The binding site on competence protein J (ComJ) from Hyphomicrobiales posed a problem of mixed chemistry. Aromatic and aliphatic side chains lay among acidic groups and exposed backbone, so a binder had to cover nonpolar surface while accommodating polar atoms that would otherwise bond to water. The starting design was a minibinder of 64 residues. All structures and effects on binding described here were computed, from a model's assessment of the predicted interface, rather than measured.

Target sequence: MTECFPLTISYAQIAVFDPDLENSFNAWNQRHYTQGFSWREGSVSFAVPDGNAAFVEVLTEQEDSQLSAEPTRVILVPFDVPQDRLVIGSVMDERTTVFGAGKYQLTFELLQGGVQGDKAYEKFIRLTFAKSDAPVFEIKLADAEMNVDLPIDMNAVPAR

Starting binder sequence: MSEEELLEQLAYYAERDPVFRERLIILIAILARAGSSPDTVFRKLRRLLYTYLDYRSNPGFRRR

Computed backbone of the complex, before any changes:
Amino acid sequence: MTECFPLTISYAQIAVFDPDLENSFNAWNQRHYTQGFSWREGSVSFAVPDGNAAFVEVLTEQEDSQLSAEPTRVILVPFDVPQDRLVIGSVMDERTTVFGAGKYQLTFELLQGGVQGDKAYEKFIRLTFAKSDAPVFEIKLADAEMNVDLPIDMNAVPAR
Amino acid sequence: MSEEELLEQLAYYAERDPVFRERLIILIAILARAGSSPDTVFRKLRRLLYTYLDYRSNPGFRRR
């Protein structure tokens, strides 16, 4: 249920997607960048600072986080898991996570980095999946690098 | 995009961008260690290229 792992961030994004998609990453436009994410059914990518490894925590709603740092971004999107797994990754570093099928509210949190275990990380990323009949798109916390225009763009196209 | 076109584009940017070249080499090593099929190799190299191109064309992705 809970998983934690380091993940190397390349080209400033982390993706969450259905591994059965043929083209699993999304094309980004300027609105996706300024709102902090690029979303379509089965695939979402979140903008994160580029560079060294992040520490990623994956939770269900019933589980306690081991990360106590304050978030600097909080973004809610719908996410459906059609089978029993999903992939979390960057272009060069992917993790497959076993996950129950269903409709979820996905909460993305970018947190201030720090020490976890015996390593220092520039950033922490927390992904929380809560089953929901009516998941929403919401930006609950934005930082100075974001500029959210309404309505939120919810219609990414697959990357080429 | 054909495999030939992909290889030409990868070579073009690898000659001109040292960070892209480094990431390309790392990805190739990862795919080789995993014993990835030719179709998987093609798909992931294409993904690297287009992710890089999106990153290049959107200055806001880059930190200040």

Target residues are labelled as such below, and all others belong to the binder. At the start, binder helices 2 and 3 lay against target Y11, V91 and M92, while the loop after helix 3 reached target W28 and Y33. Each mutant was made from, and compared with, the best design so far, called the reference.

## Mutant 1: R47H+F61W

In helix 3, R47 formed a salt bridge with target E94, hydrogen-bonded to target S24 and rested against target F25 and V91. In the loop, F61 touched target A12, W28 and Y33. By prediction, R47H+F61W probably impaired binding, and the starting design remained the reference.

H47 kept the nonpolar contacts but lost the polar ones, while W61 reached target A47 as well. L48 also parted from target Y11. These losses may have outweighed anything the larger ring offered.

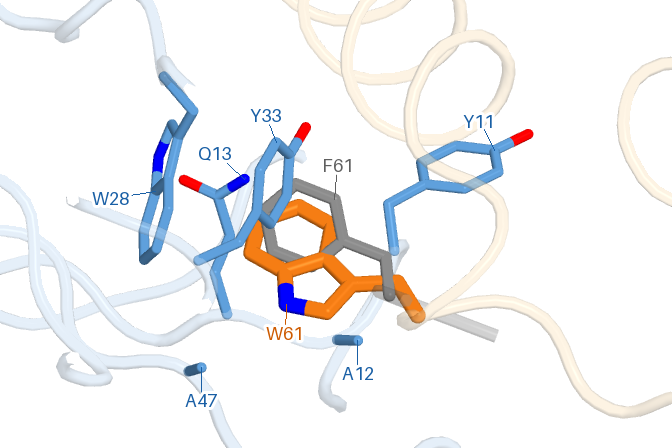
F61W is shown near target A12, W28, Y33 and A47, with the old side chain gray, the new one orange and target residues blue. In every panel, a dashed line is a polar contact in that particular model; some don't hold up in repeat predictions, and the text doesn't count them.

## Mutant 2: L48F+D54L

Both positions lay in helix 3, where L48 touched target Y11, V91 and M92, and D54 hydrogen-bonded to the backbone of target W28. Built from the reference, the L48F+D54L mutant was predicted to be the weaker binder and was dropped.

F48 no longer met target V91. L54 touched target W28, but a leucine side chain cannot accept a hydrogen bond. Elsewhere, R23 exchanged its salt bridge with target D50 for a hydrogen bond to target N52. Either mutation could have caused the decline.

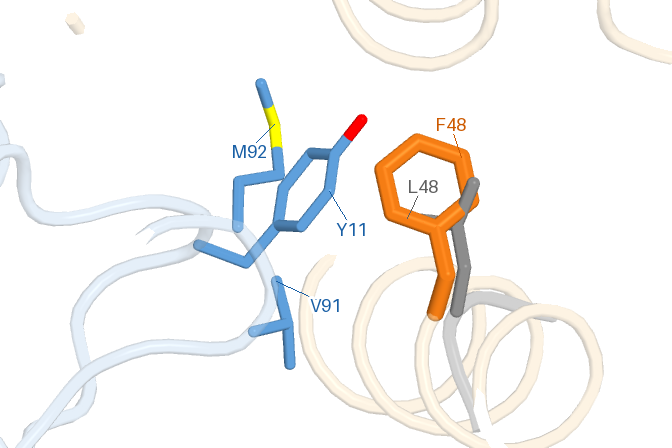
L48F is shown with target Y11, V91 and M92.

## Mutant 3: I30Y

I30, in helix 2, only grazed target M92. Bearing I30Y, the binder was predicted to hold the target less strongly, so isoleucine stayed.

The tyrosine found no lasting partner, and nearby L27 lost contact with target M92. The bulky ring may have disturbed local packing while supplying nothing in return.

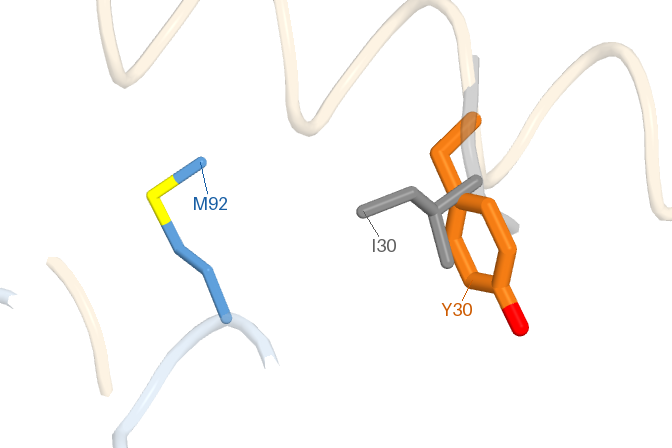
I30Y is shown beside target M92.

## Mutant 4: R43N+G60A

R43 in helix 3 brushed target E22, and the backbone of loop residue G60 hydrogen-bonded to target Y33. R43N+G60A was expected to leave the strength of the complex about unchanged, and the reference stood.

Neither new residue kept a consistent contact with the target. This suggested that the old contacts mattered little in this design, although opposing effects could have cancelled.

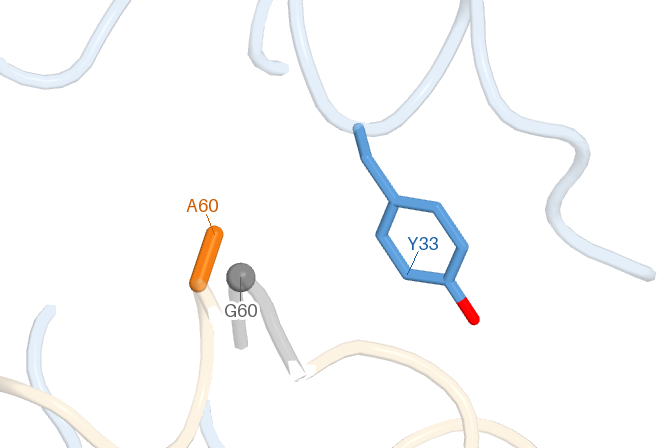
G60A is shown beside target Y33.

## Mutant 5: R47E+F61W

R47 still paired with target E94 and contacted target S24, F25 and V91, while F61 lay against target A12, W28 and Y33. Given R47E+F61W, the binder would likely bind better, according to the model. This mutant became the reference.

W61 added contact with target A47 and a backbone hydrogen bond to target Y33. E47 stayed against target F25 and V91, despite the like charge of target E94 nearby. K44 gained packing and a hydrogen bond at target V91, and F20 reached target Y11. Because mutant 1 also carried F61W, glutamate evidently suited position 47 better than histidine, perhaps by helping to position K44 one helical turn away. The tryptophan's own share was not isolated.

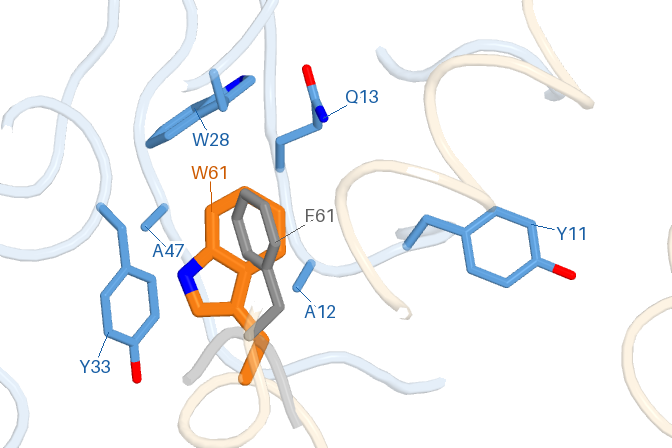
F61W is shown with target A12, W28, Y33 and A47.

## Mutant 6: K44R+E47K

K44, in helix 3, formed a salt bridge with target E94 and both touched and hydrogen-bonded to target V91. E47 lay against target F25 and V91. In the model, K44R+E47K probably impaired binding, and it was discarded.

Both new side chains paired with target E94, but position 47 lost its packing. F20, L48 and Y55 also lost contact with target Y11, M92 and A12, respectively. Matching charges apparently could not repay the loss of nonpolar contact, which is plausible because water competes for exposed ions.

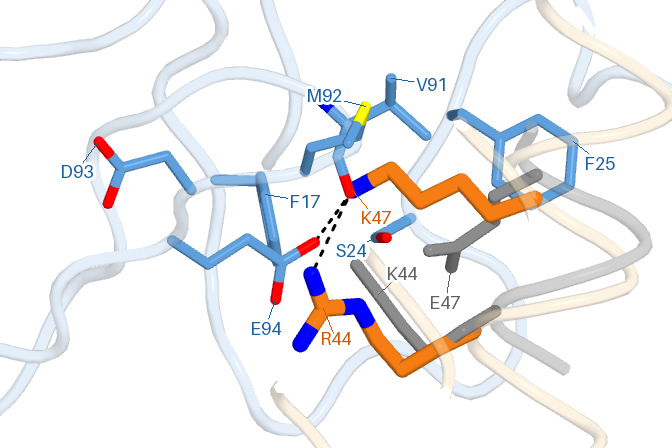
K44R+E47K is shown with target F25, V91, M92 and E94.

## Mutant 7: G60F

Lacking a side chain, G60 met target Y33 only through a backbone hydrogen bond. The G60F mutant, made from the reference, was computed to be the stronger binder and replaced it.

F60 preserved that bond and laid its ring against target W28, N29, Q30 and Y33. E47 gained hydrogen bonds to target S24 and D54 touched target A27, while K44 left target V91 and F20 left target Y11. Covering this partly aromatic patch was the likeliest source of the gain.

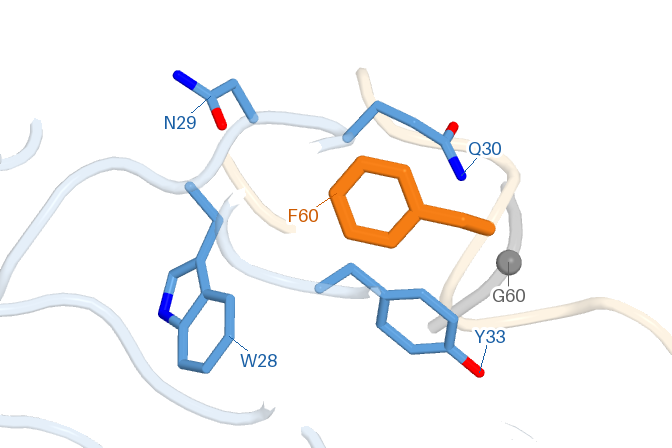
G60F is shown with target W28, N29, Q30 and Y33, with the old binder laid onto the new pose.

## Mutant 8: T51V+W61M

T51 in helix 3 touched target Y11, and W61 touched target A12, W28, Y33 and A47. Bearing T51V+W61M, the binder had about the same predicted affinity, and the pair was not adopted.

Valine, with a methyl in place of threonine's hydroxyl, added target F25 and V91. M61 kept only target W28 and Y33, and F60 lost its packing with target W28 and its bond to target Y33. A gain in the helix may have balanced a loss in the loop.

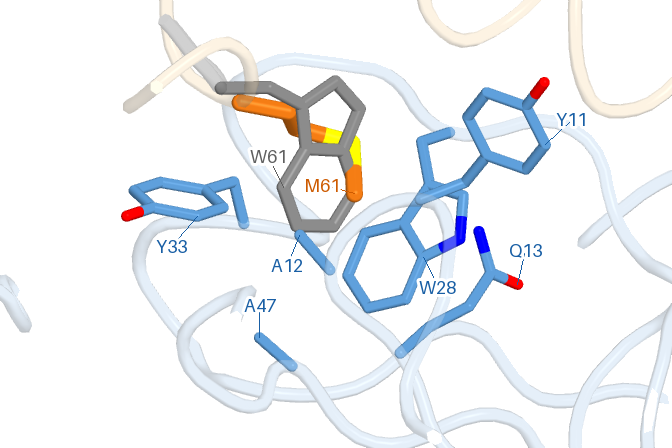
W61M is shown with target A12, W28, Y33 and A47.

## Mutant 9: Y50F+W61M

Y50 in helix 3 rested on target A159 and R160, while W61 spanned target A12, W28, Y33 and A47. Y50F+W61M was expected to weaken the complex greatly and was rejected.

M61 lost target A47, and F60 again loosened its hold on target W28 and Y33. F50 kept the tyrosine's partners. The missing hydroxyl may have mattered, but the contacts did not explain so large a decline.

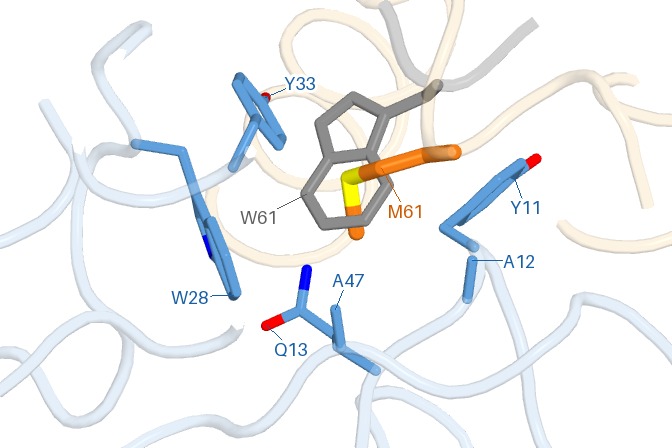
W61M is shown among target A12, W28, Y33 and A47.

## Mutant 10: W61M

Here W61, which contacted target A12, W28, Y33 and A47, was changed alone. Given W61M, the binder would likely bind worse, by prediction, so tryptophan stayed.

Methionine lost target A12 and A47, and F60 suffered the same losses as before. The broad, rigid indole seemed both to fill its own site and to support its neighbor. Comparison with this mutant also suggested that T51V had helped in mutant 8 and that Y50F had hurt in mutant 9.

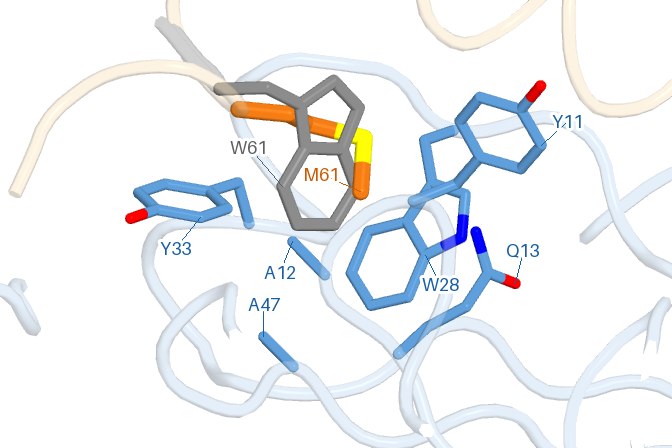
W61M is shown near target A12, W28, Y33 and A47.

## Mutant 11: Y52L

Y52, in helix 3, leaned against target Y11. Y52L probably made no difference to modelled binding and was not carried forward.

Leucine maintained that contact, while L48 lost target Y11 and L27 gained target M92. A nonpolar side chain without a ring appeared sufficient here.

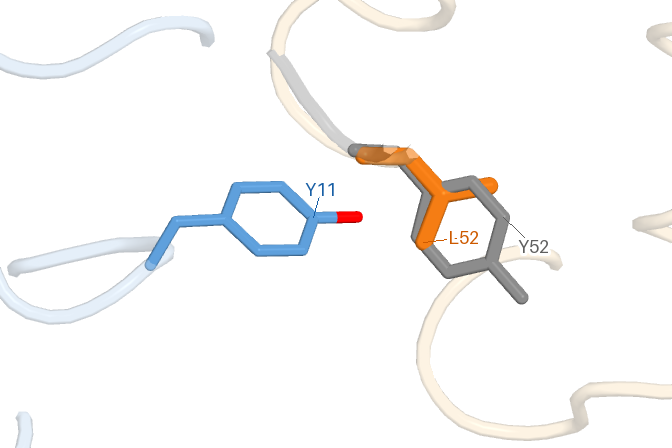
Y52L is shown beside target Y11.

## Mutant 12: L48V+T51W

L48 touched target Y11, V91 and M92, and T51 also touched target Y11. Built from the reference, the L48V+T51W mutant was predicted to be by far the weaker binder and was dropped.

Neither new residue contacted target Y11. W51 instead hydrogen-bonded to target Q13 and pressed against target Q13, F25 and V91. Lost packing on target Y11, or excess bulk at position 51, could have been responsible, but the mutations were not tested separately.

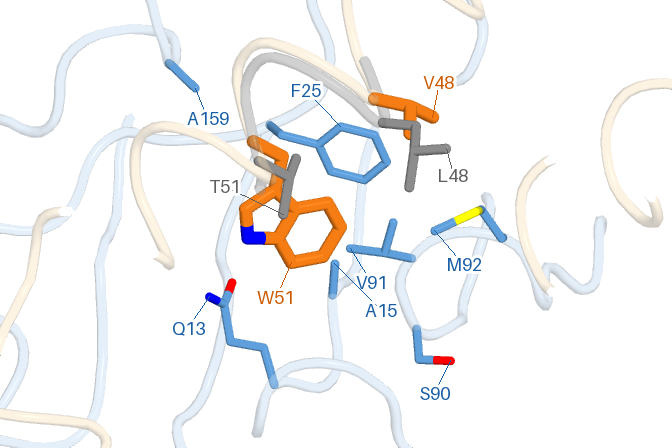
L48V+T51W is shown with target Q13, F25, V91 and M92.

## Mutant 13: I30K+T51V

I30 made only glancing contact with target M92, and T51 lay against target Y11. Bearing I30K+T51V, the binder was predicted to bind more strongly, and it became the reference.

K30 formed a salt bridge with target D93 and a hydrogen bond to the backbone of target M92. V51 touched target Y11, F25 and V91. Nearby, L27 gained target M92 and L48 lost target Y11. Both mutations plausibly contributed: flexible lysine reached an acidic partner that tyrosine had missed, and valine extended nonpolar contact with little added bulk.

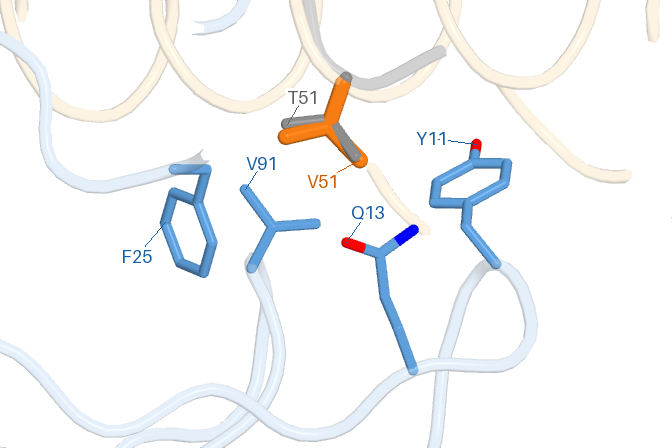
T51V is shown with target Y11, Q13, F25 and V91.

## Mutant 14: Y50L+D54T

Y50 lay on target A159 and R160, while D54 touched target A27 and hydrogen-bonded to the backbone of target W28. Y50L+D54T was expected to weaken the complex severely, and the reference stood.

L50 kept the same partners. T54 touched target W28 and made a backbone hydrogen bond to target Y33, but neither it nor N58 now bonded to the backbone of target W28. E47 lost its bond to the backbone of target S24, and F60 left target W28. Aspartate may have organized this polar network, though loss of the ring at position 50 could also have counted.

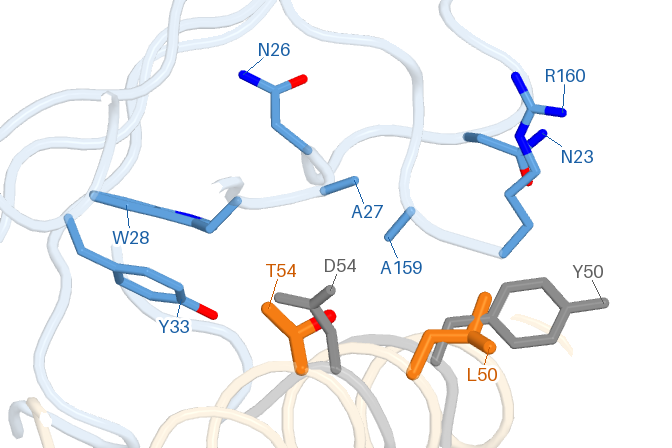
Y50L+D54T is shown with target A27, W28, Y33, A159 and R160.

## Mutant 15: R43K

R43 only skimmed target L21 and E22. Given R43K, the binder would likely bind no differently in the model, so arginine remained.

Lysine hydrogen-bonded to the backbone of target L21 and rested against target E22. Together with mutant 4, this suggested a peripheral position where contacts could come and go with little consequence.

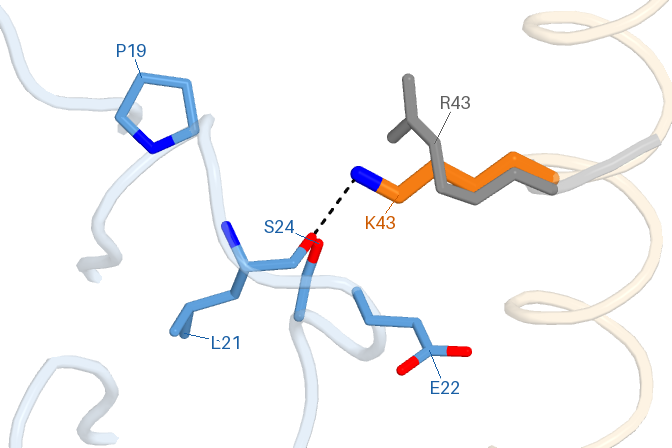
R43K is shown with target P19, L21, E22 and S24.

## Mutant 16: K30W+D54L

K30 bonded to target D93 and the backbone of target M92, while D54 engaged target A27 and the backbone of target W28. By prediction, K30W+D54L probably impaired binding, and it was discarded.

W30 lay against target E94, L54 touched target A27 and A159, and F60 lost target W28. Each mutation replaced polar bonds with simple packing, which likely suited these sites poorly, although their shares were unknown.

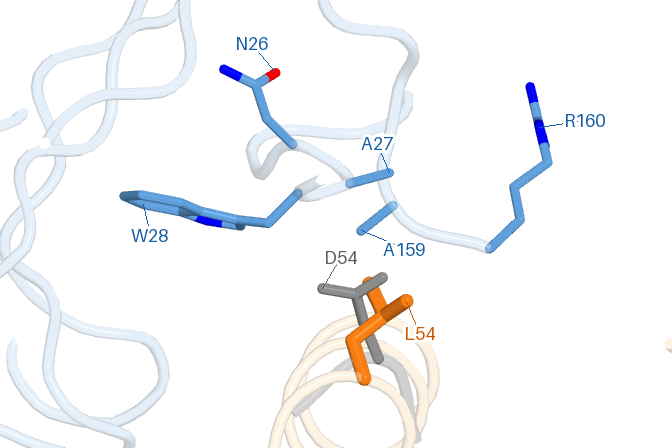
D54L is shown with target A27, W28 and A159.

## Mutant 17: E47Q+R63N

E47 hydrogen-bonded to target S24, touched target F25 and sat near target E94. R63, in the loop, had no regular partner. The E47Q+R63N mutant was computed to be neither stronger nor weaker than the reference, which was retained.

Q47 hydrogen-bonded to target N23 and the backbone of target S24 and F25, while N63 stayed unengaged. Removing the like charge brought no evident benefit, so hydrogen bonding and fit seemed more important at position 47 than charge.

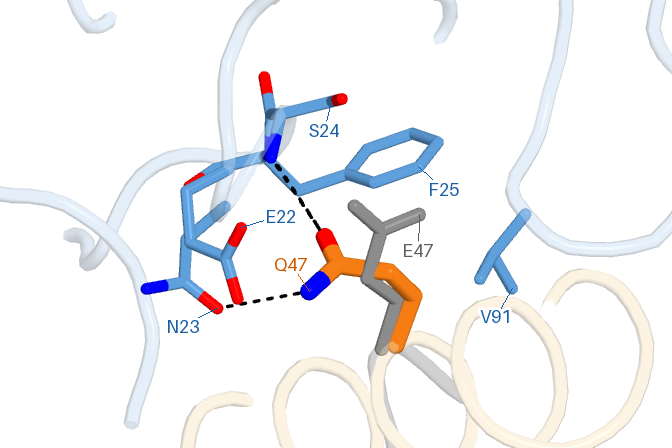
E47Q is shown with target N23, S24 and F25.

## Mutant 18: L27Y

L27, in helix 2, touched target M92. Bearing L27Y, the binder bound with essentially unchanged predicted strength, and leucine was kept.

Tyrosine held the same contact, L48 also reached target M92, and R23 traded packing at target S10 for a hydrogen bond to target Y11. The position apparently had room for a ring but no need of one.

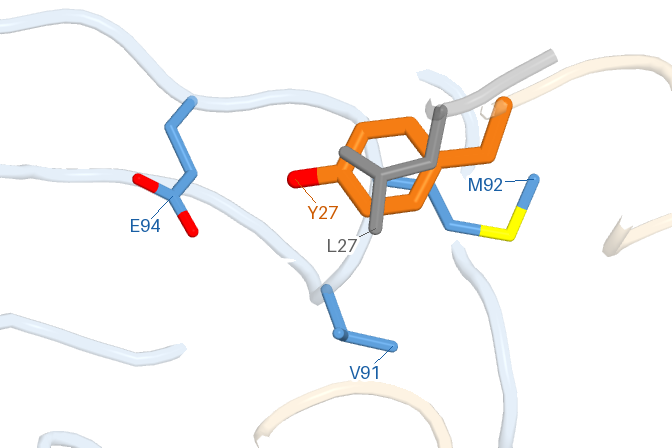
L27Y is shown with target V91, M92 and E94.

## The final design

The best design was mutant 13, which carried I30K+R47E+T51V+G60F+F61W. Its predicted binding was far better than that of the starting design, and its interface was modelled with confidence.

Final binder sequence: MSEEELLEQLAYYAERDPVFRERLIILIAKLARAGSSPDTVFRKLRELLYVYLDYRSNPFWRRR

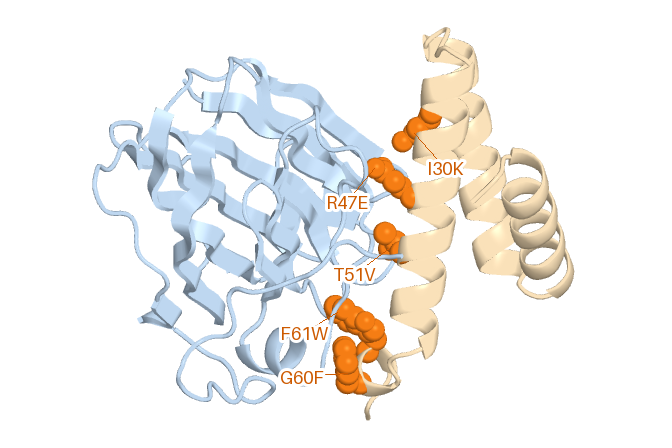
The whole final complex is shown with the target pale blue, the binder pale orange and the side chains that differ from the start as orange spheres.

## What ComJ asked of a binder

The predictions favored a nonpolar center over target Y11, F25, V91 and M92, supplied chiefly by I26, L27, L48, V51, Y52 and Y55. Compact valine suited position 51, whereas positions 27 and 52 accepted either leucine or tyrosine. In the loop, they favored large aromatic residues, F60 and W61, against target W28 and Y33.

Around this center, the favored design had lysine at position 30 for target D93, lysine at 44 for target E94, aspartate at 54 for the backbone of target W28, and tyrosine at 50 against target A159 and R160. Glutamate or glutamine served at position 47, beside target S24 and F25. Positions 43 and 63 appeared tolerant.

The predictions argued against methionine at position 61 and bulky rings at 30. On the less certain evidence of paired mutations, they also disfavored tryptophan at 51, histidine or lysine at 47, and replacing L48, Y50 or D54. A new salt bridge did not appear worth having when it came at the cost of packing.